The target was a biofilm growth-associated repressor family protein from Neisseria, possibly a single domain of it.

Target sequence: MRNAEHVAEMLKLMAHPHRLMILCLLVESEHNVGELVEALDINQTALSNHLSKLRSAGLIDYTRYHRVLQYRLKSEEARTILEVLSGFCLDR

Starting minibinder sequence: PHEYTDDEGGVHVSEGNIIVRASMWLRPLAGGELAWVVAATVIFLNDDGSLKSVEKSRAEYRDISVEEAERHVLEAARRAFERARAAQ

Computed backbone of the complex, before any changes:
């Protein structure tokens, strides 16, 4: 797969306000599902769909600690871009 | 306590209802320099495995080697665990 196509697919996934906010939050720290629900103020089904898309694309992953799913940013390419962007997403 | 490093370089320290993961990454600074971020997350579980509380900490280090940053991650995980255990 060509590098430009890979980056373009990643950028398409980021081009949703809720997914971008999820990613910007995960740049700063790991987060469990409850924290993400509170931060985005969306229903859990919508959040789950976004998390599934991001995970399937390899941008995020989680570790299960008993009943807790703790999400983190996985893709180094995504982290590099998001370190630049996160000030715009999280500064109100 | 059980201690291991995962495939992404995260250091885990856990025992009972206390779980710690610490990790590191590069963050660009103003002027184009890079800093190593070292962050730790402490998860406290209830006896049924549900979340009780979370604590997070973060430090930044400039002008250090990757080997020194790795040392900071290990120390951060161990210290966060020790502090969490002492608070129990």
């Amino acid at each position: 797969m060509r590098n430009a196509e890979h980056v373009a697919e990643m950028l398409k996934l980021m081009a949703h306000p809720h997914r971008l906010m999820i990613l910007c939050l995960l740049v700063e720290s790991e987060h469990n599902v409850g924290e993400l629900v509170e931060a985005l103020d969306i229903n859990q089904t919508a959040l789950s769909n976004h998390l599934s898309k991001l995970r399937s694309a390899g941008l995020i992953d989680y570790t299960r600690y008993h009943r807790v799913l703790q999400y983190r940013l996985k893709s180094e390419e995504a982290r590099t871009i998001l370190e630049v962007l996160s000030g715009f997403c999280l500064d109100r | 306590p059980h201690e291991y490093t995962d495939d992404e370089g995260g250091v885990h320290v856990s025992e009972g209802n206390i779980i710690v993961r610490a990790s590191m990454w590069l963050r660009p600074l103003a002027g184009g320099e890079l800093a190593w971020v070292v962050a730790a997350t402490v998860i406290f579980l209830n006896d049924d495995g549900s979340l009780k509380s979370v604590e997070k900490s973060r430090a930044e280090y400039r002008d250090i080697s990757v080997e020194e940053a790795e040392r900071h991650v290990l120390e951060a995980a161990r210290r966060a665990f020790e502090r969490a255990r002492a608070a129990q």

All structures and binding outcomes described here are computed predictions, and none has been tested by experiment.

The predicted consequence of changing binder Glu60 to Met was stronger binding than in the starting design. This fifth-strand position made no steady contact with the target as either residue. Elsewhere, binder Arg27 gained salt bridges to target Glu28 and Glu83, and binder Arg58 gained one to target Glu28, while binder Trp25 lost its hydrogen bond to target Glu83. Removing a negative charge may have freed the arginines to pair with the target's acidic side chains. This mutant became the reference, the design to which further edits were applied and against which they were compared.

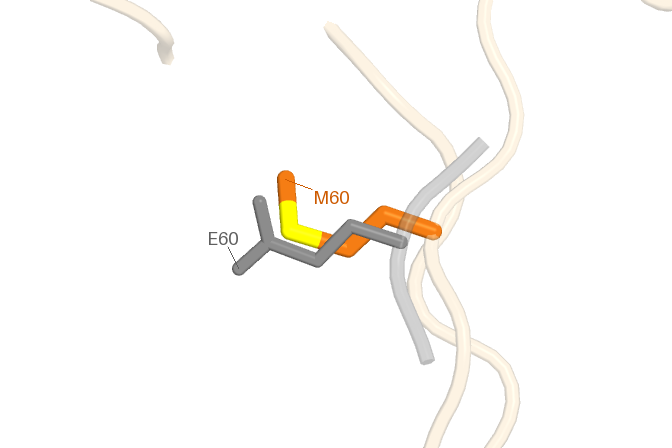
Binder Glu60 to Met, with the old side chain in gray and the new in orange; target residues, blue in these close-ups, are too distant to appear here. Only one of the repeated predictions is pictured each time, with dashes for its possible hydrogen bonds; the text goes by what most predictions agree on, which may be fewer bonds.

Pro28 to Ala with Asp48 to Ile was predicted to make the binder bind far worse. In the reference, the third-strand proline rested against target Glu83, and the loop aspartate formed a salt bridge with target Arg67. The mutant could not be placed reliably on the target. Losing the rigid proline ring or the charge pair could have been responsible, and neither edit was kept.

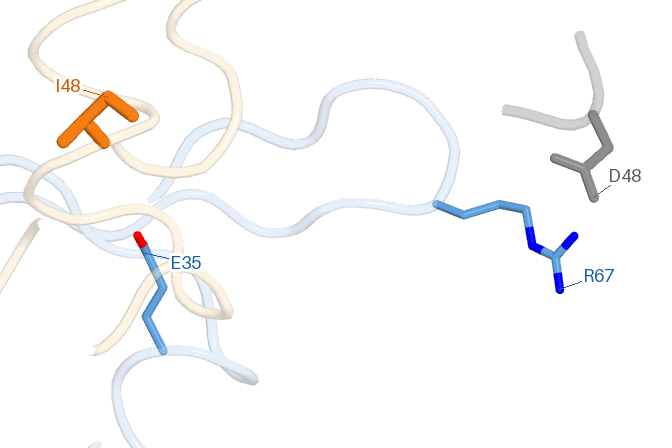
Binder Asp48 to Ile, laid onto the reference pose, with target Glu35 and Arg67.

The Leu45 to Ser mutant engaged the target much less strongly than the reference in the prediction. Leu45, on the binder's fourth strand, had lain against target His66, and with serine no dependable binding arrangement emerged. A small polar side chain probably could not replace the nonpolar surface that leucine offered the histidine ring.

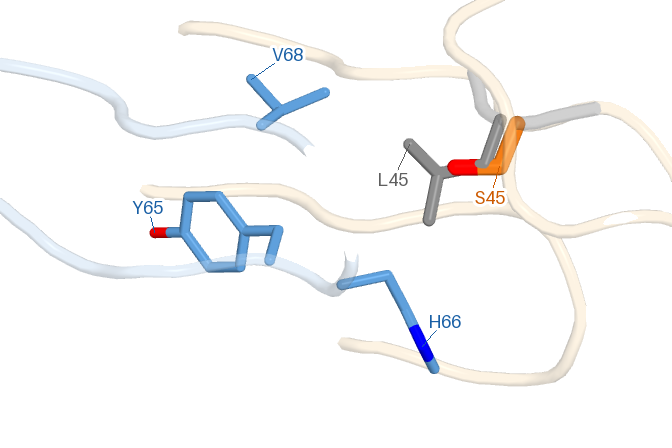
Binder Leu45 to Ser, laid onto the reference pose, with target Tyr65, His66 and Val68.

Asp48 to Asn with Gly49 to Trp was predicted to be about indistinguishable from the reference. In this binder loop, the salt bridge from position 48 to target Arg67 gave way to a backbone hydrogen bond with the same residue. Gly49 had hydrogen-bonded to that arginine backbone to backbone, whereas the tryptophan leaned on target His66. The salt bridge was thus dispensable in this combination, perhaps because the new contacts compensated. The reference was retained.

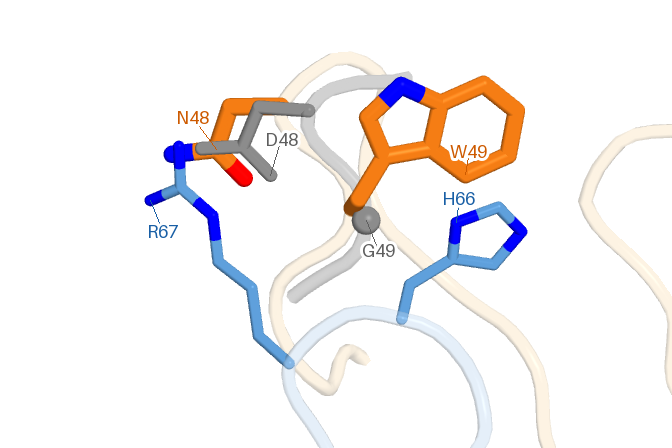
Binder Gly49 to Trp and Asp48 to Asn, with target His66 and Arg67.

As a variant of the reference, Thr41 to Val with Arg58 to Glu was a far weaker predicted binder. The fourth-strand threonine had only grazed target Glu30 and Gln70, but the fifth-strand arginine had held target Glu28 through both its charge and its backbone. Neither replacement kept a steady contact, and binder Arg27 also lost its hold on target Glu28 and Glu83. Reversing a charge beside an acidic patch was the likelier cause, although it was not tested alone.

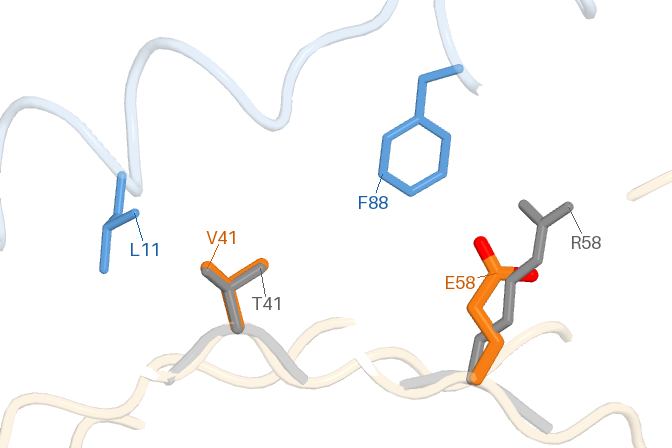
Binder Thr41 to Val and Arg58 to Glu, with the old binder laid onto the new pose and target Leu11 and Phe88 drawn.

Glu8 to Gln with Arg27 to Tyr resulted in greatly weakened predicted binding. Glu8, in a binder loop, had formed a salt bridge with target Arg72 and touched Lys74, while lying near the like charge of Asp61. Glutamine kept only a hydrogen bond to Arg72. On the binder's third strand, Tyr27 still met target Glu83 but could not reproduce the salt bridges to it and to Glu28. Neutralizing both residues seemed to cost more than relief from the repulsion could repay.

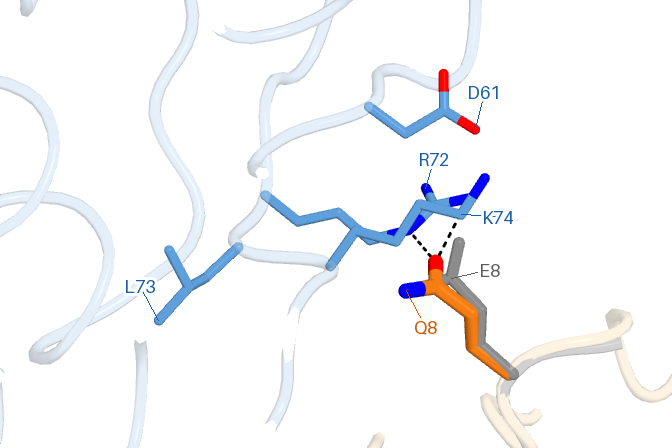
Binder Glu8 to Gln, with target Asp61, Arg72, Leu73 and Lys74.

Glu8 to Ile with Lys56 to Glu made the binder bind far worse in the model. Lys56, on the fifth strand, had hydrogen-bonded to target Ser29 and the backbone of Glu30, and paired with Glu35. The mutant docked differently, with Ile8 against target Tyr62 and Leu69, and Glu56 against target Asn43 and the backbone of Gln44. Both edits removed a complementary charge, which plausibly destabilized the original arrangement.

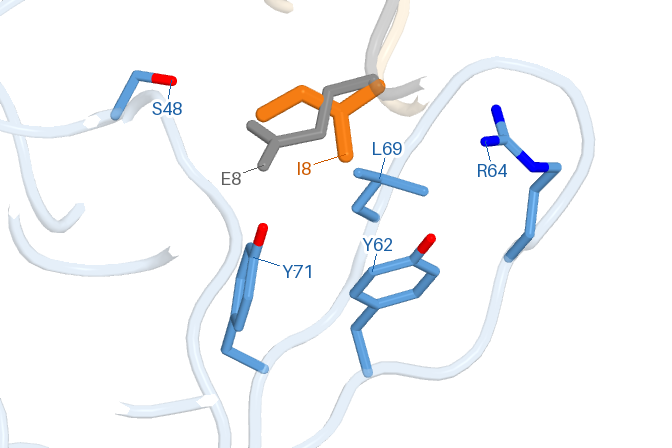
Binder Glu8 to Ile, with the old binder laid onto the new pose and target Ser48, Tyr62, Arg64, Leu69 and Tyr71 drawn.

The mutant combining Asp48 to Tyr and Leu51 to Val was expected to engage the target far less strongly than the reference. These binder loop residues had supplied the salt bridge to target Arg67 and nonpolar contact with target Val68, respectively. The position of the mutant on the target was uncertain, so a bulky ring at 48 and a shorter side chain at 51 both remained possible causes.

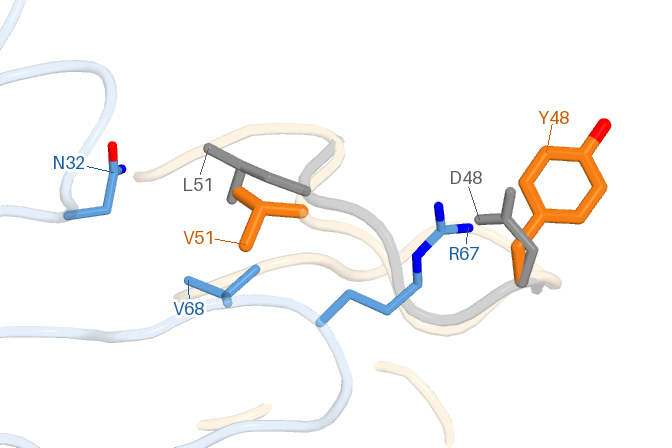
Binder Leu51 to Val and Asp48 to Tyr, laid onto the reference pose, with target Asn32, Arg67 and Val68.

Arg21 to Glu with Arg58 to His was predicted to bind much more loosely than the reference. Arg21, on the binder's third strand, had paired with target Glu30 and lain against target Arg72 despite their shared charge, while Arg58 had gripped target Glu28. No reliable complex was obtained. Glutamate would be expected to repel Glu30, and the shorter, largely neutral histidine would be a poor partner for Glu28.

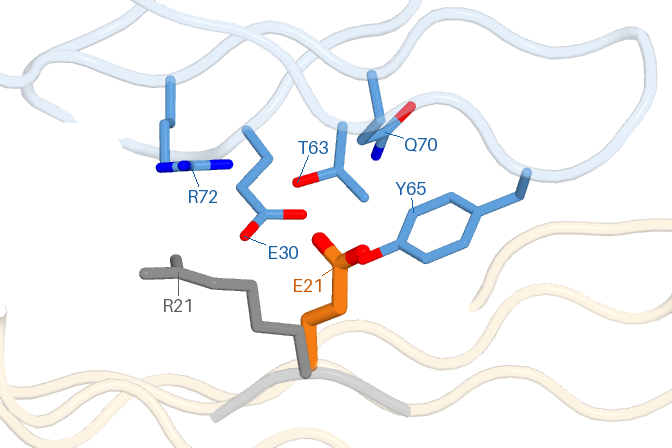
Binder Arg21 to Glu, laid onto the reference pose, with target Glu30, Thr63, Tyr65, Gln70 and Arg72.

On its own, Arg21 to Phe gave a far weaker predicted binder, again without a trustworthy placement. An aromatic ring might in principle have stacked on target Arg72 without repulsion, but it could not form the salt bridge to target Glu30. This suggested that the arginine's charge pairing outweighed the cost of its positive neighbor.

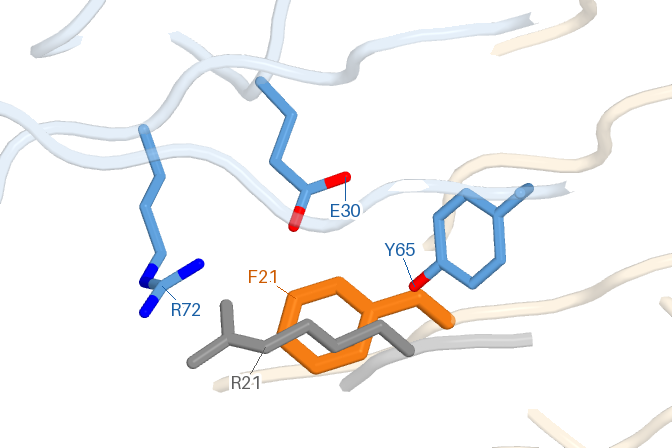
Binder Arg21 to Phe, with target Glu30, Tyr65 and Arg72.

The computed consequence of Asn17 to Leu with Ile19 to His was strengthened binding. Loop position 17 had no steady target contact before or after. On the third strand, histidine lay against target Tyr65 as isoleucine had, and binder Leu45 now reached that tyrosine too. A flat ring may have fitted the tyrosine better, but the contributions of the two edits could not be separated. Both were carried forward in the new reference.

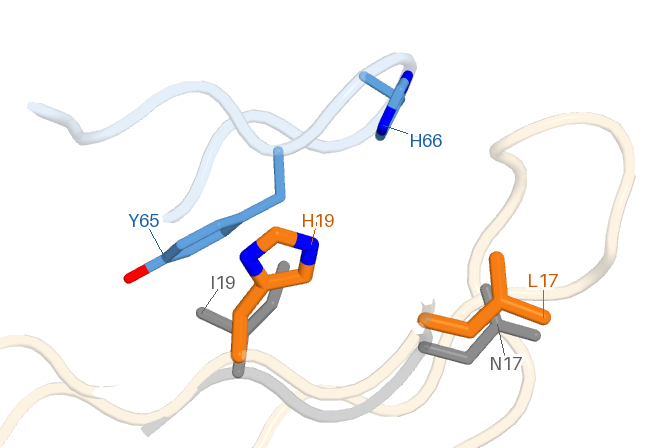
Binder Ile19 to His and Asn17 to Leu, with target Tyr65 and His66.

Leu51 to Phe left the binder predicted to bind essentially no differently. The larger loop residue kept the contact with target Val68 and extended to Asn32. Binder Leu45 also reached target Val68, while binder Lys56 settled against target Ser29 but lost its hydrogen bond to His31. The site apparently had room for a ring without rewarding it, and the leucine stayed.

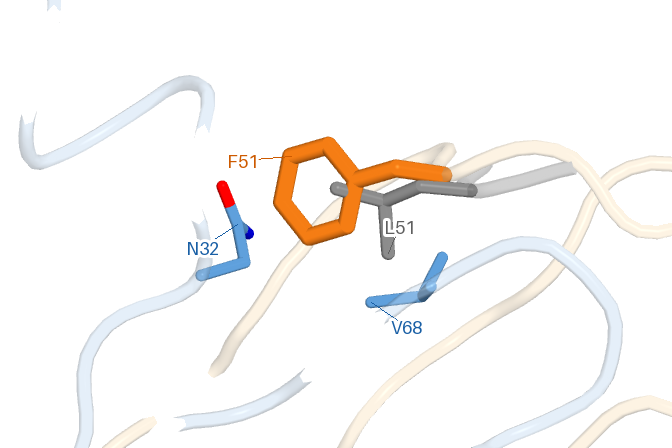
Binder Leu51 to Phe, with target Asn32 and Val68.

The mutant carrying Leu26 to Phe and Lys56 to His engaged the target far less strongly than the reference, according to the model. Leu26, on the third strand, had only brushed target Glu83. The binder adopted a different pose, with Phe26 against target Tyr65 and Val68 and making a backbone hydrogen bond to Asn32. His56 retained none of the lysine's bonds to target Ser29, Glu30, His31 and Glu35, a loss that the new packing apparently did not offset.

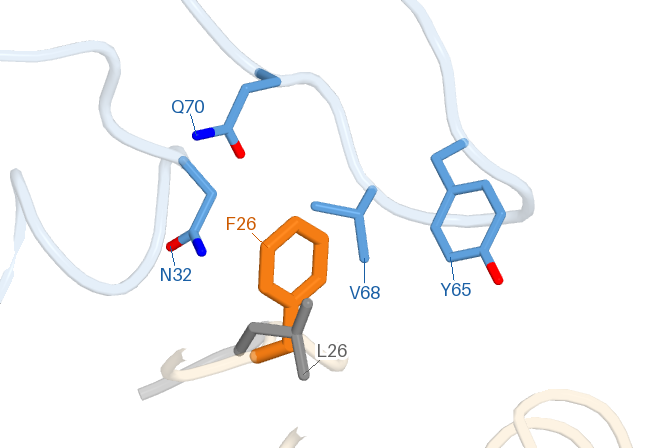
Binder Leu26 to Phe, with the old binder laid onto the new pose and target Asn32, Tyr65, Val68 and Gln70 drawn.

Arg27 to Ala with Arg58 to Tyr was expected to bind far more loosely than the reference. The salt bridges to target Glu28 and Glu83 disappeared and the binder shifted, leaving Ala27 scarcely in reach of target Ser48 and Tyr58 without a steady partner. Binder Leu51 also left target Val68, and binder Lys56 lost its bond to target His31. The arginines therefore seemed jointly to hold the wider interface in position.

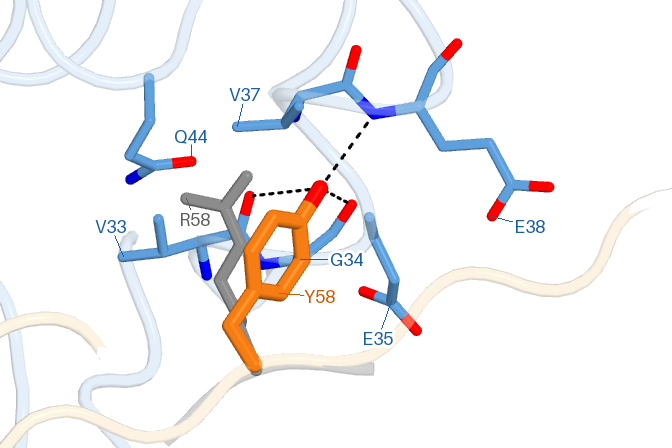
Binder Arg58 to Tyr, with the old binder laid onto the new pose and target Val33, Gly34, Glu35, Val37, Glu38 and Gln44 drawn.

As a variant of the reference, His12 to Asn with Arg27 to Tyr was a weaker predicted binder. The second-strand histidine had lightly touched target Thr63 and Tyr65, and asparagine kept only the latter. Tyr27 again met target Glu83 without either salt bridge, and binder Arg58 lost its own to target Glu28, although binder Lys56 gained packing against target Ser29. Every mutant lacking Arg27 had now fared worse, which implicated its charge, though each had carried a second edit.

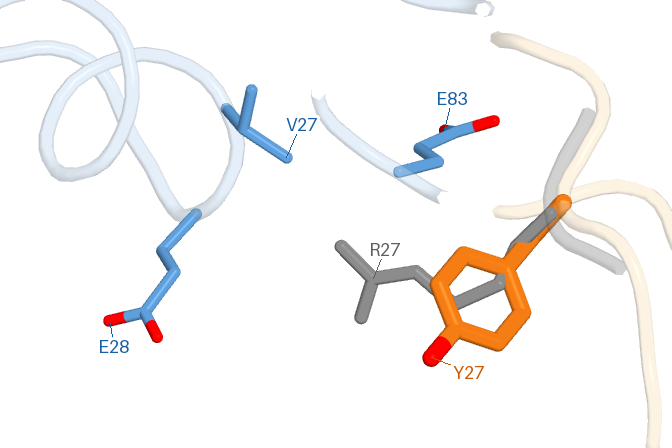
Binder Arg27 to Tyr, with target Val27, Glu28 and Glu83.

Arg21 to Val led to sharply weakened predicted binding, with no well-supported docking. Valine suits a strand but has neither the charge to pair with target Glu30 nor the length to lie along target Arg72. Together with the glutamate and phenylalanine mutants, this pointed to a need for a long, positive side chain here.

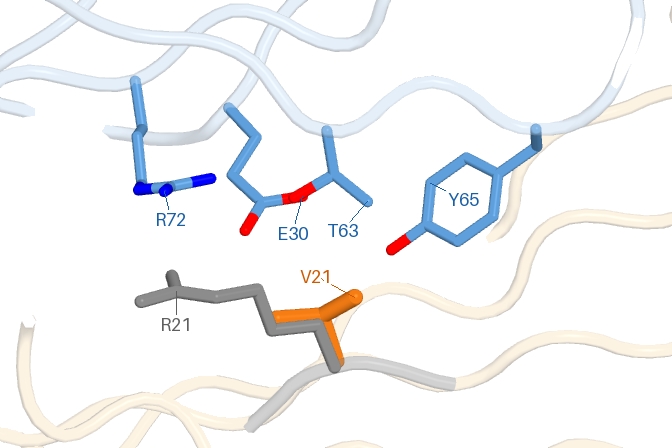
Binder Arg21 to Val, laid onto the reference pose, with target Glu30, Thr63, Tyr65 and Arg72.

Tyr4 to Ser with Arg78 to Glu made no appreciable difference to predicted binding. These positions, on the binder's first strand and its helix, had no steady target contact in either design, which probably explained the tolerance. Binder Glu8, His12 and Asp48 gained contacts with target Arg72, Thr63 and Arg67, respectively, but without net benefit, and the edits were not kept.

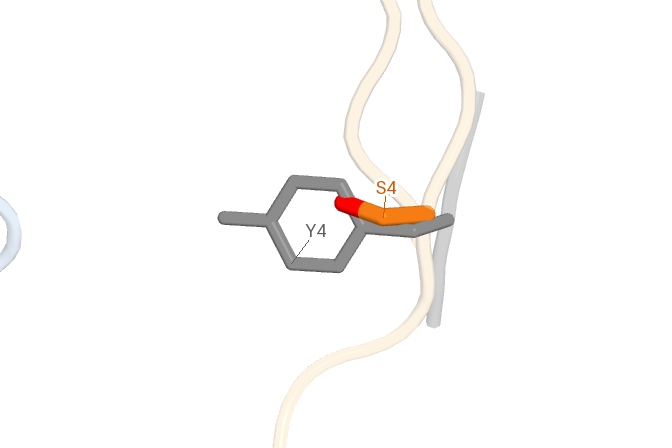
Binder Tyr4 to Ser, with no target residue close enough to be drawn.

The His19 to Gly mutant was predicted to engage the target far less strongly than the reference. Without a side chain, position 19 lost target Tyr65, the binder shifted, and its Arg27 lost the salt bridge to target Glu28 and the packing against Glu83. Both isoleucine and histidine had covered the tyrosine, so bulk appeared to matter here. Glycine may also have loosened the strand.

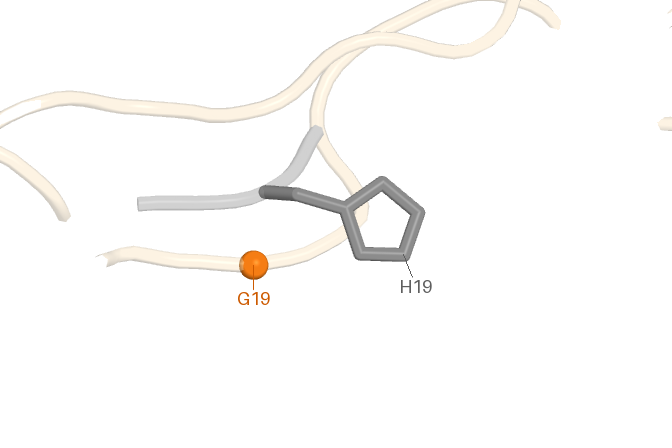
Binder His19 to Gly, with the old binder laid onto the new pose and no target residue close enough to be drawn.

The best design overall carried Asn17 to Leu, Ile19 to His and Glu60 to Met. It had a confidently modelled interface and was predicted to bind far better than the starting design.

Final minibinder sequence: PHEYTDDEGGVHVSEGLIHVRASMWLRPLAGGELAWVVAATVIFLNDDGSLKSVEKSRAMYRDISVEEAERHVLEAARRAFERARAAQ

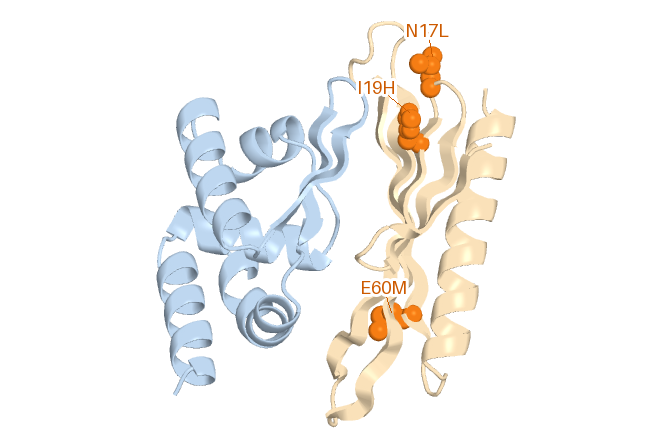
The final complex, with the target in pale blue, the binder in pale orange and the side chains that differ from the start as orange spheres.

For this target, the predictions favored long, positive binder side chains facing its acidic residues: Arg21 at target Glu30, Arg27 at Glu28 and Glu83, Lys56 at Glu35 and the Ser29 to His31 loop, and Arg58 at Glu28. The evidence was firmest for Arg21, the only one of these edited alone. Binder Glu8 supplied the opposite charge for target Arg72, while binder Asp48, facing target Arg67, could give way to asparagine when accompanied by Trp49.

The predictions also favored covering target Tyr65, His66 and Val68 with substantial side chains: histidine or isoleucine at binder position 19, leucine at 45, and leucine or phenylalanine at 51. Binder Trp25 and Pro28 completed the interface at target Arg79 and Glu83, and methionine was preferred to glutamate at binder position 60, off the contact surface. The changes to avoid, on these predictions, were neutralizing or reversing the binder's interface charges at 8, 21, 27, 56 and 58, and shrinking the side chains at 19 and 45.